# Fitting a nanobody to an acidic strand of elongation factor 1-beta

How does a binder grip a surface where carboxylates sit among hydrophobic side chains? It has to cover the greasy groups while offering a partner to each charge it shields from water. That is the problem posed by this site on elongation factor 1-beta from a Candidatus Aenigmatarchaeota archaeon. All structures and binding outcomes here are computed, so they are plausible estimates rather than measurements.

Target sequence: MAKVVLTLKVFPSDVSVDLKELKKRIEEKLGSITIKEEPIAFGLTSLILNILIEDKEGEVERIENLLKKINGVGELEVIELTRAL

Starting nanobody: EVQLVESGGGVVQPGRSLRLSCAASGFEVRMKRMHWVRQAPGKGLEWIGNIKVGGSTNYNPSLKSLVTISRDDSTNTLYLQMNSLRAEDTAIYYCARHNYRISSYDDDIGALDSWGKGTLVTVSS

A model of the two together, with the target as the first chain:
């Protein structure tokens, strides 16, 4: 089964969310992934996740649904898929 | 090499519908955010809308009721369905690929790094 990297943006549910704790909760659910902070404006920060997943039907939706259930996760945006090496 | 080729333009009567196609090569349209943009004669670029990797769409509010963007992953093709065409819809229609590293905003034409040559739609009685 081919693998792809899912790039996904997570907006915290509000400005009071502790990003360090949010990252920990995300890593607990998804395992070892790459998370980068993306500053926006006026102290707002989103998280950019890069997640190695199987390139199969329903896998992106499964990841989105997992993330939506995490305390502190607001909006989600799937940015792109990229072929893994 | 990334290439985008629009087709389906032509002369149509007002009130009719038209579907434009955008054939992509060098990348998979399902993996990138894709956009439609148009330029009427003598005017600037007007963003029409996009389709995101997950399939959700976002549209220019002034065109939302008139257009639908879709894609066919098996043929690597993006579509623009236009309904109830008006003379003011006369334009060259472009498809384009989003480069998220330039900008993450949905309607930022400056974030589009690969464009087709366009297909002309003329709405005339």
């Amino acid at each position: 089964m081919a693998k792809v990297v899912l790039t996904l943006k997570v907006f915290p549910s509000d400005v009071s969310v502790d990003l360090k704790e949010l990252k920990k909760r995300i890593e607990e659910k998804l395992g070892s992934i790459t998370i980068k902070e993306e500053p926006i404006a006026f102290g707002l920060t989103s998280l950019i996740l890069n997640i190695l997943i199987e390139d199969k039907e329903g896998e992106v939706e499964r990841i989105e649904n997992l993330l939506k259930k995490i305390n502190g996760v607001g909006e989600l945006e799937v940015i792109e898929l990229t072929r893994a090496l | 090499e990334v290439q985008l080729v629009e087709s389906g333009g032509g002369v149509v009567q007002p009130g009719r519908s038209l579907r434009l196609s955008c054939a992509a090569s060098g990348f998979e349209v399902r993996m990138k955010r894709m956009h439609w943009v148009r330029q009427a004669p003598g005017k600037g670029l007007e963003w029409i809308g996009n389709i995101k990797v997950g399939g959700s769409t976002n549209y220019n509010p002034s065109l939302k009721s008139l257009v639908t963007i879709s894609r066919d992953d098996s043929t690597n093709t993006l579509y623009l369905q236009m309904n109830s065409l008006r003379a003011e819809d006369t334009a060259i229609y472009y498809c384009a690929r989003h480069n998220y590293r330039i900008s993450s905003y949905d309607d930022d034409i400056g974030a589009l790094d690969s464009w087709g040559k366009g297909t002309l739609v003329t709405v005339s009685s």

Residues are numbered sequentially along each chain, not by an antibody scheme. The site centres on the target strand from Glu77 to Arg83, with a helix and a loop nearby. Each mutant is made from the running best, initially the starting nanobody, and its substitutions carry forward only if it improves on that design.

## M31Q and V53F

Would M31Q with V53F disrupt binding to the target?

Result: Yes, predicted binding falls sharply. Binder Met31 originally rests against target Leu81 and Arg83, and binder Val53 against target Val78, Glu80 and Leu81. Added polarity or bulk may spoil this packing, but the mutant cannot be placed reliably, so its own contacts are unknown.

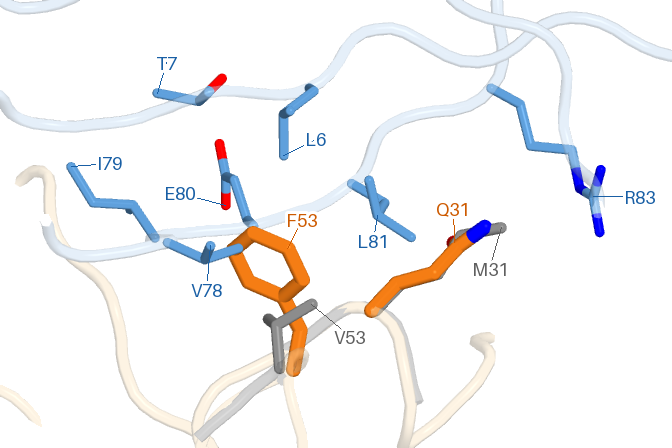
M31Q and V53F overlaid on the earlier pose, with old side chains gray, new ones orange, and target residues including Val78, Leu81 and Arg83 blue. Throughout, dashed lines are the polar contacts of just the one model drawn; a bond that most other predictions lack is treated as absent in the text.

## Y100L and R101S

Do Y100L and R101S compromise binding relative to the running best?

Result: Yes, modelled binding weakens. Binder Tyr100 hydrogen-bonds to target Lys9 and leans on Ile79, while binder Arg101 only grazes target Glu80. No dependable arrangement emerges, but leucine's lack of a hydroxyl may contribute.

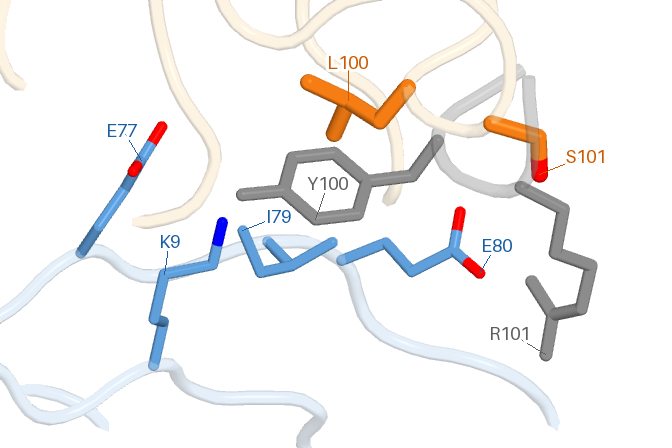
Y100L and R101S beside target Lys9, Ile79 and Glu80.

## M31F and K32S

Should M31F with K32S be considered a gain-of-binding mutant?

Result: No, a large loss is predicted, with no settled binding position. Serine cannot keep binder Lys32's salt bridge to target Glu80, and a rigid ring may fit target Leu81 less well than flexible methionine.

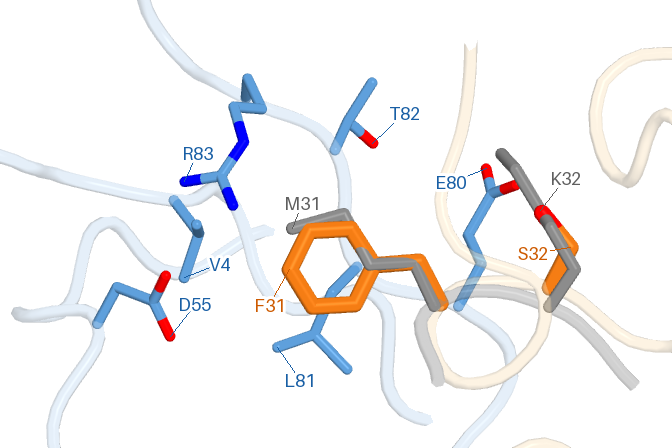
M31F and K32S near target Glu80, Leu81 and Arg83.

## K32R and A111G

In your opinion, do K32R and A111G push affinity up or down?

Result: Down, by prediction. Arginine keeps the positive charge that pairs with target Glu80, and binder Ala111 has no lasting target contact. With the mutant's placement uncertain, the contacts do not explain the loss.

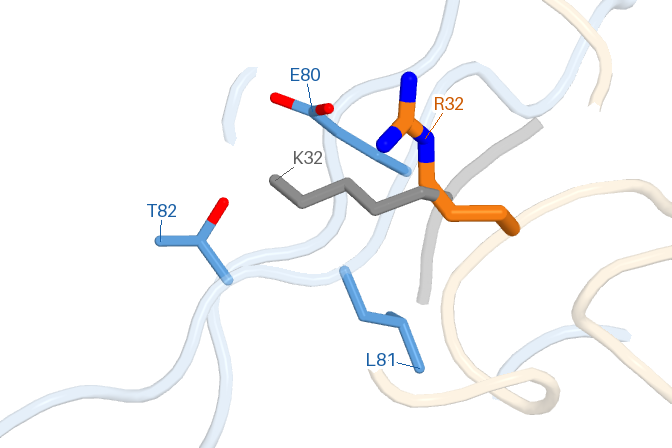
K32R beside target Glu80, Leu81 and Thr82.

## K32Y and D106R

Would K32Y with D106R disrupt binding?

Result: Yes, computed binding drops steeply, leaving no clear pose. D106R removes a negative charge near target Glu77, but K32Y gives up the bridge to target Glu80, which may outweigh any relief.

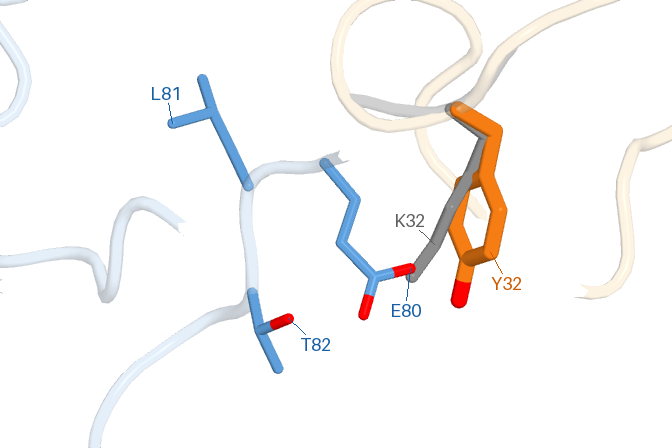
K32Y overlaid on the earlier pose, by target Glu80, Leu81 and Thr82.

## M31F and K32H

Do M31F and K32H compromise binding?

Result: Yes, the predicted damage is severe, and the new geometry is unresolved. Histidine, short and mostly neutral, is probably a poor partner for target Glu80, although M31F could share the blame.

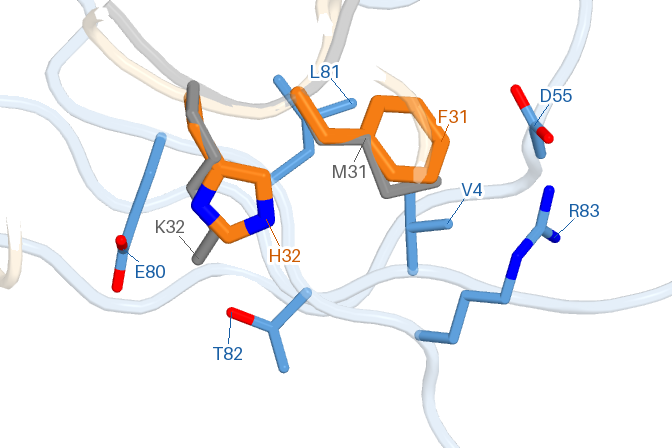
M31F and K32H facing target Glu80, Leu81 and Arg83.

## R30K and M31I

Does R30K with M31I count as a gain-of-binding mutant?

Result: No, it is expected to bind far less well. Binder Arg30 bridges to target Asp55, which shorter lysine may struggle to reach, and branched isoleucine may disturb the backbone hydrogen bond between binder Met31 and target Leu81. No trustworthy pose confirms either idea.

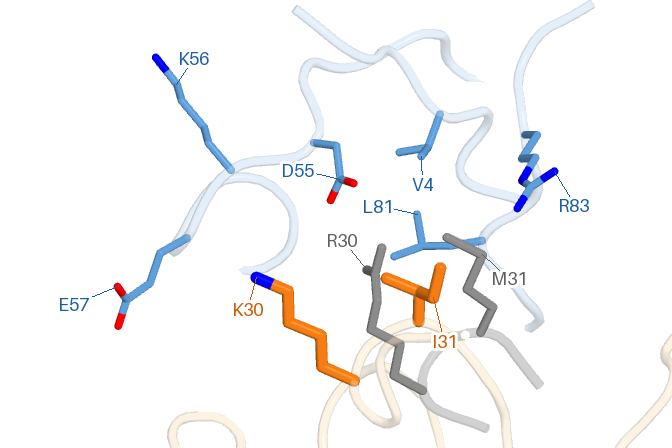
R30K and M31I near target Asp55, Leu81 and Arg83.

## K32Y and S104Q

Which way would you expect K32Y and S104Q to move affinity?

Result: Far down, in a prediction that leaves the docking uncertain. Binder Ser104 only brushes target Lys9 and Glu77, so removing the lysine opposite target Glu80 seems the likelier cause.

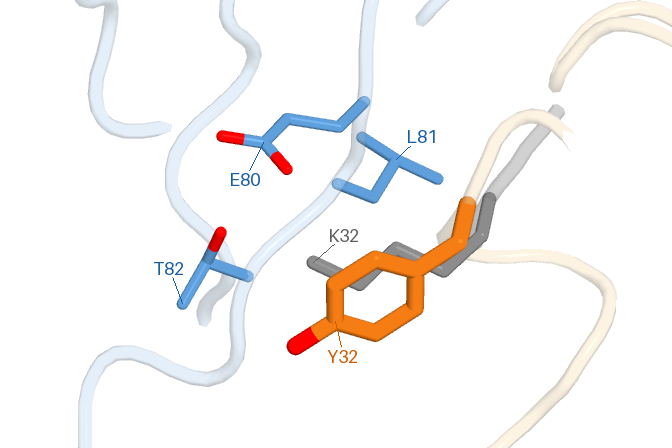
K32Y next to target Glu80, Leu81 and Thr82.

## R33N and V53K

Would R33N with V53K disrupt binding?

Result: Yes, predicted binding is much poorer, without a definite pose. Asparagine forfeits binder Arg33's salt bridge to target Glu77, while lysine may be unwelcome against hydrophobic target Val78 and Leu81.

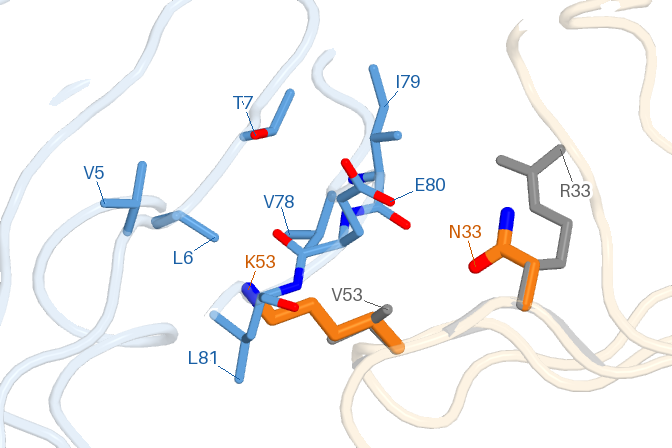
R33N and V53K overlaid on the earlier pose, by target Val78 through Leu81.

## M31N and V53K

Do M31N and V53K compromise binding relative to the running best?

Result: Yes, modelled binding suffers greatly, and no convincing complex forms. Both original side chains touch target Leu81, so making them polar probably strips away its hydrophobic cover.

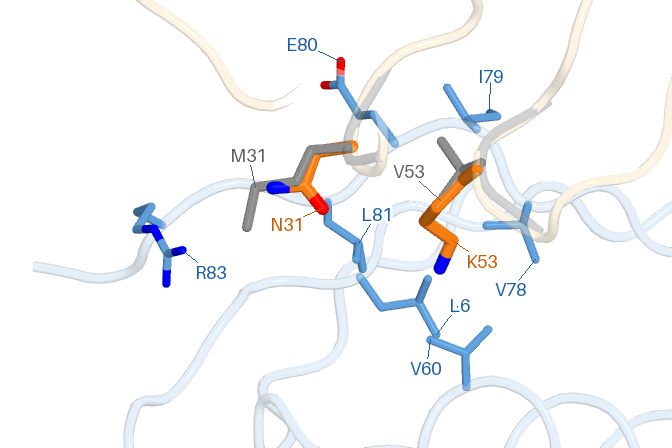
M31N and V53K overlaid on the earlier pose, near target Val78, Leu81 and Arg83.

## M31I and K32H

Is M31I with K32H a gain-of-binding mutant?

Result: No, the computed loss is large. The new contacts are unknown, but the pair plausibly upsets both the packing at target Leu81 and the charge pairing at Glu80.

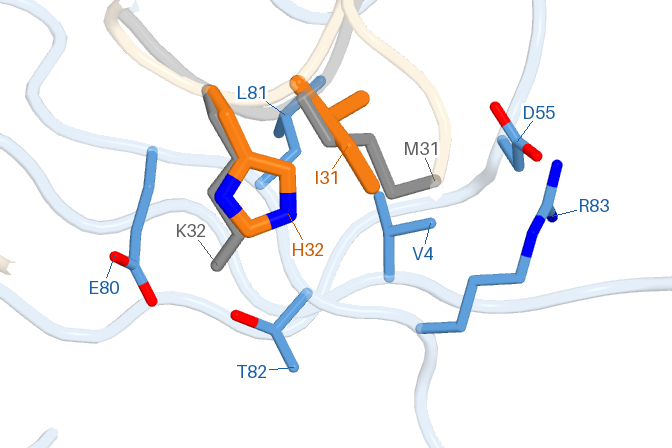
M31I and K32H beside target Glu80, Leu81 and Arg83.

## E28Y and R30A

Would you say E28Y and R30A raise or lower affinity?

Result: They lower predicted affinity greatly and leave the pose in doubt. Two salt bridges become impossible, binder Glu28 to target Arg83 and binder Arg30 to target Asp55. Easing the repulsion between those two arginines apparently cannot compensate.

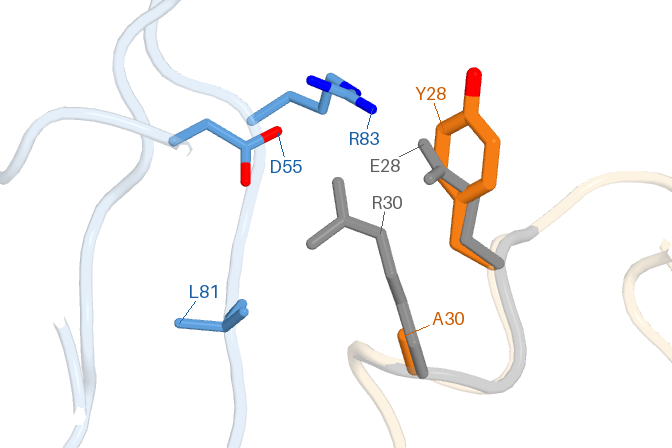
E28Y and R30A overlaid on the earlier pose, by target Asp55, Leu81 and Arg83.

## V53I and Y100K

Would V53I with Y100K disrupt binding?

Result: Yes, heavy disruption is predicted, with no reliable placement. Lysine removes the ring lying on target Ile79 and may repel target Lys9. Isoleucine's extra carbon could also crowd the strand.

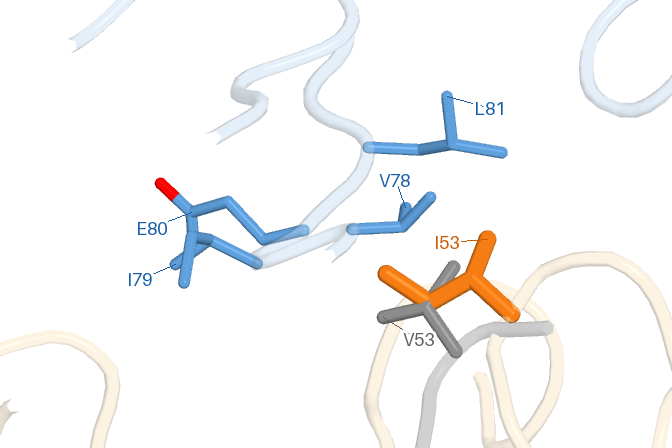
V53I against target Val78 through Leu81.

## R30S and R101N

Do R30S and R101N compromise binding?

Result: Yes, computed binding declines. The new arrangement is uncertain, but serine cannot form the salt bridge to target Asp55, and shedding two positive charges probably reduces attraction to this acidic site.

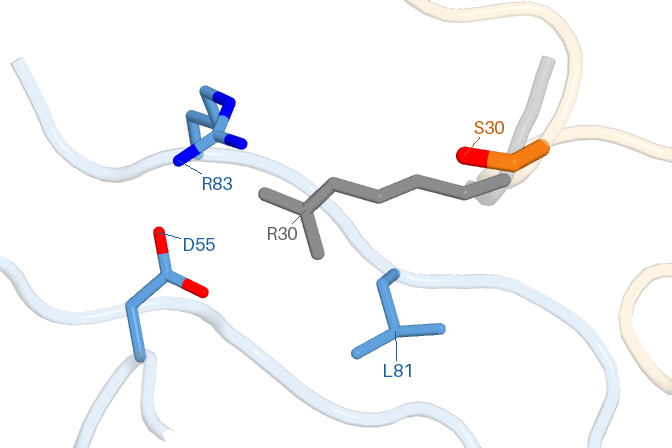
R30S near target Asp55, Leu81 and Arg83.

## G54R and D106Y

Should G54R with D106Y be considered a gain-of-binding mutant?

Result: Yes, the predicted gain is large, and it becomes the running best. Binder Gly54 has no regular target contact, whereas Arg54 lies against target Val60, Glu64 and Val78 and forms a salt bridge with Glu64. Arginine's hydrocarbon stem and charged tip seem well matched to this mixed patch between helix and strand.

Binder Tyr106 makes no persistent contact, but replacing aspartate removes a like charge near target Glu77, so either substitution may contribute. Elsewhere, binder Lys32 gains a hydrogen bond to the backbone of target Leu81, and binder Val53 lets go of target Glu80 and Leu81.

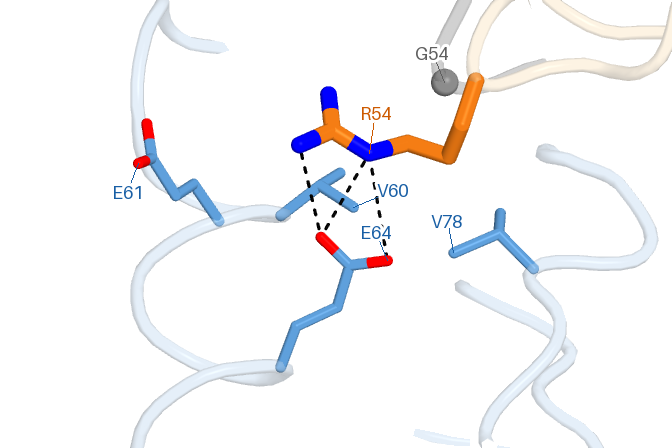
G54R with target Val60, Glu61, Glu64 and Val78.

## I102L and D108E

In your view, do I102L and D108E push affinity up or down?

Result: Up, by prediction, and both join the running best. Neither binder position holds a steady contact with the target before or after, so the contacts do not explain the gain.

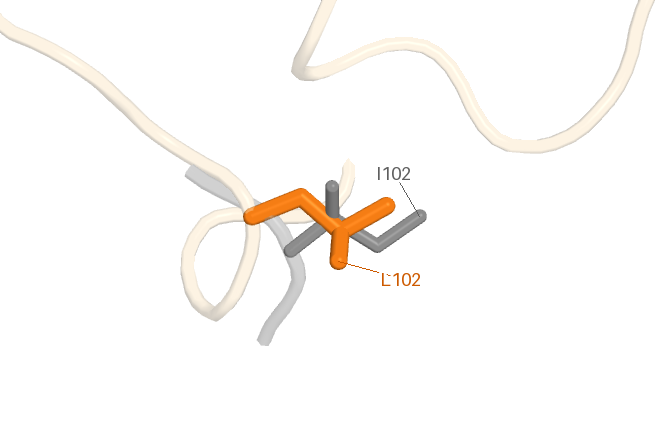
I102L, with no target residue close enough to draw.

## V53Y and R54F

Would V53Y with R54F disrupt binding?

Result: Yes, modelled binding is far weaker, and the pose is unresolved. Phenylalanine cannot replace binder Arg54's bridge to target Glu64, and tyrosine may be too bulky where valine meets target Val78.

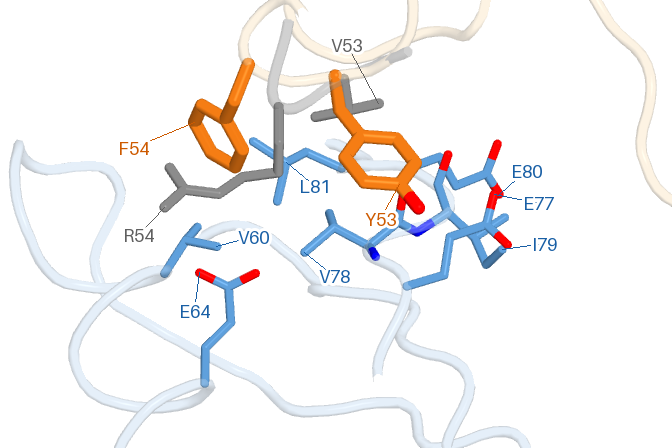
V53Y and R54F overlaid on the earlier pose, near target Val60, Glu64 and Val78.

## R30K and K32F

Do R30K and K32F compromise binding relative to the running best?

Result: Yes, badly, in a prediction with no secure placement. Phenylalanine can make neither of binder Lys32's polar links, to target Glu80 and the Leu81 backbone. R30K may also strain the bridge to target Asp55.

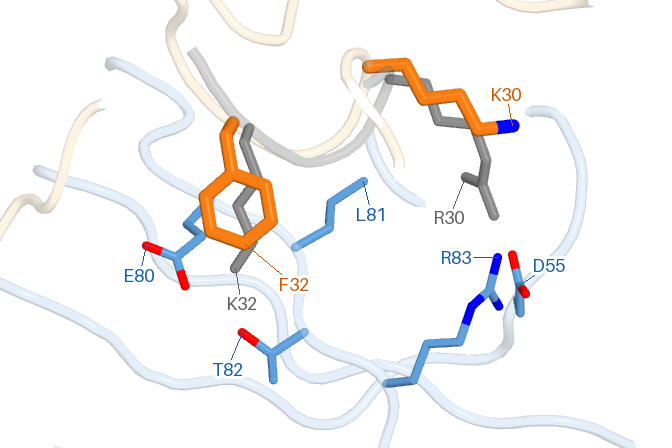
R30K and K32F beside target Asp55, Glu80 and Leu81.

## K32H and K52H

Does K32H with K52H qualify as a gain-of-binding mutant?

Result: No, predicted binding falls a long way. Binder His32 only skims target Glu80 and Leu81, losing the salt bridge and hydrogen bond, and binder His52 merely grazes target Glu77, where Lys52 forms a bridge. Binder Arg101 picks up a bridge to Glu80, apparently too little to make up the difference.

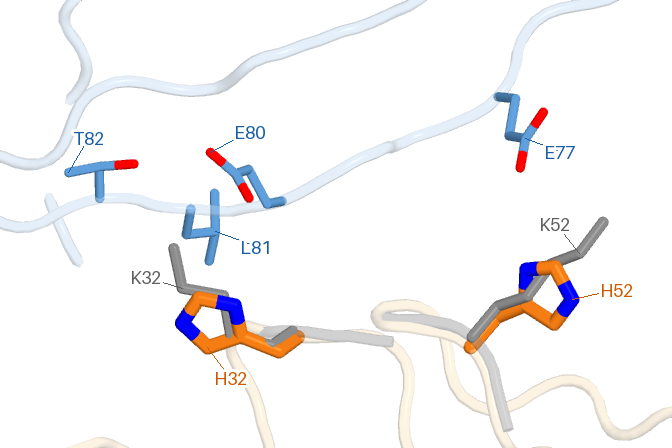
K32H and K52H facing target Glu77, Glu80 and Leu81.

## Which design comes out best?

The best design carries G54R, I102L, D106Y and D108E. It is predicted to bind far better than the starting nanobody, with moderate confidence in the modelled interface.

Final sequence: EVQLVESGGGVVQPGRSLRLSCAASGFEVRMKRMHWVRQAPGKGLEWIGNIKVRGSTNYNPSLKSLVTISRDDSTNTLYLQMNSLRAEDTAIYYCARHNYRLSSYYDEIGALDSWGKGTLVTVSS

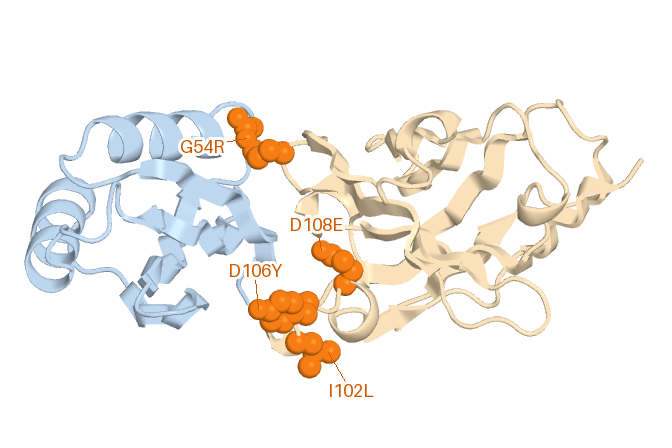
The final complex, with the target pale blue, the binder pale orange and the substituted side chains as orange spheres.

## What does this target want from a binder?

The predictions favor long, positive side chains opposite the target's acids: binder Arg30 for Asp55, Lys32 for Glu80, Arg33 and Lys52 for Glu77, and Arg54 for Glu64 and the neighboring valines. Binder Glu28 supplies the opposite charge for target Arg83.

Among these charges, they favor closely fitted hydrophobic groups. Flexible binder Met31 covers target Leu81 and pairs with its backbone, compact binder Val53 meets target Val78, and aromatic binder Tyr100 rests on target Ile79, though its initial hydrogen bond to Lys9 is absent from the final model. The best design also has no acid at binder position 106, which starts out near target Glu77.

The predictions argue against swapping salt-bridging residues for neutral ones, histidine included, and against polar or bulkier groups at binder positions 31 and 53. Even the conservative R30K, K32R, M31I and V53I appear only in mutants predicted to bind less well. Because the substitutions all come in pairs, each preference at a single position remains an inference.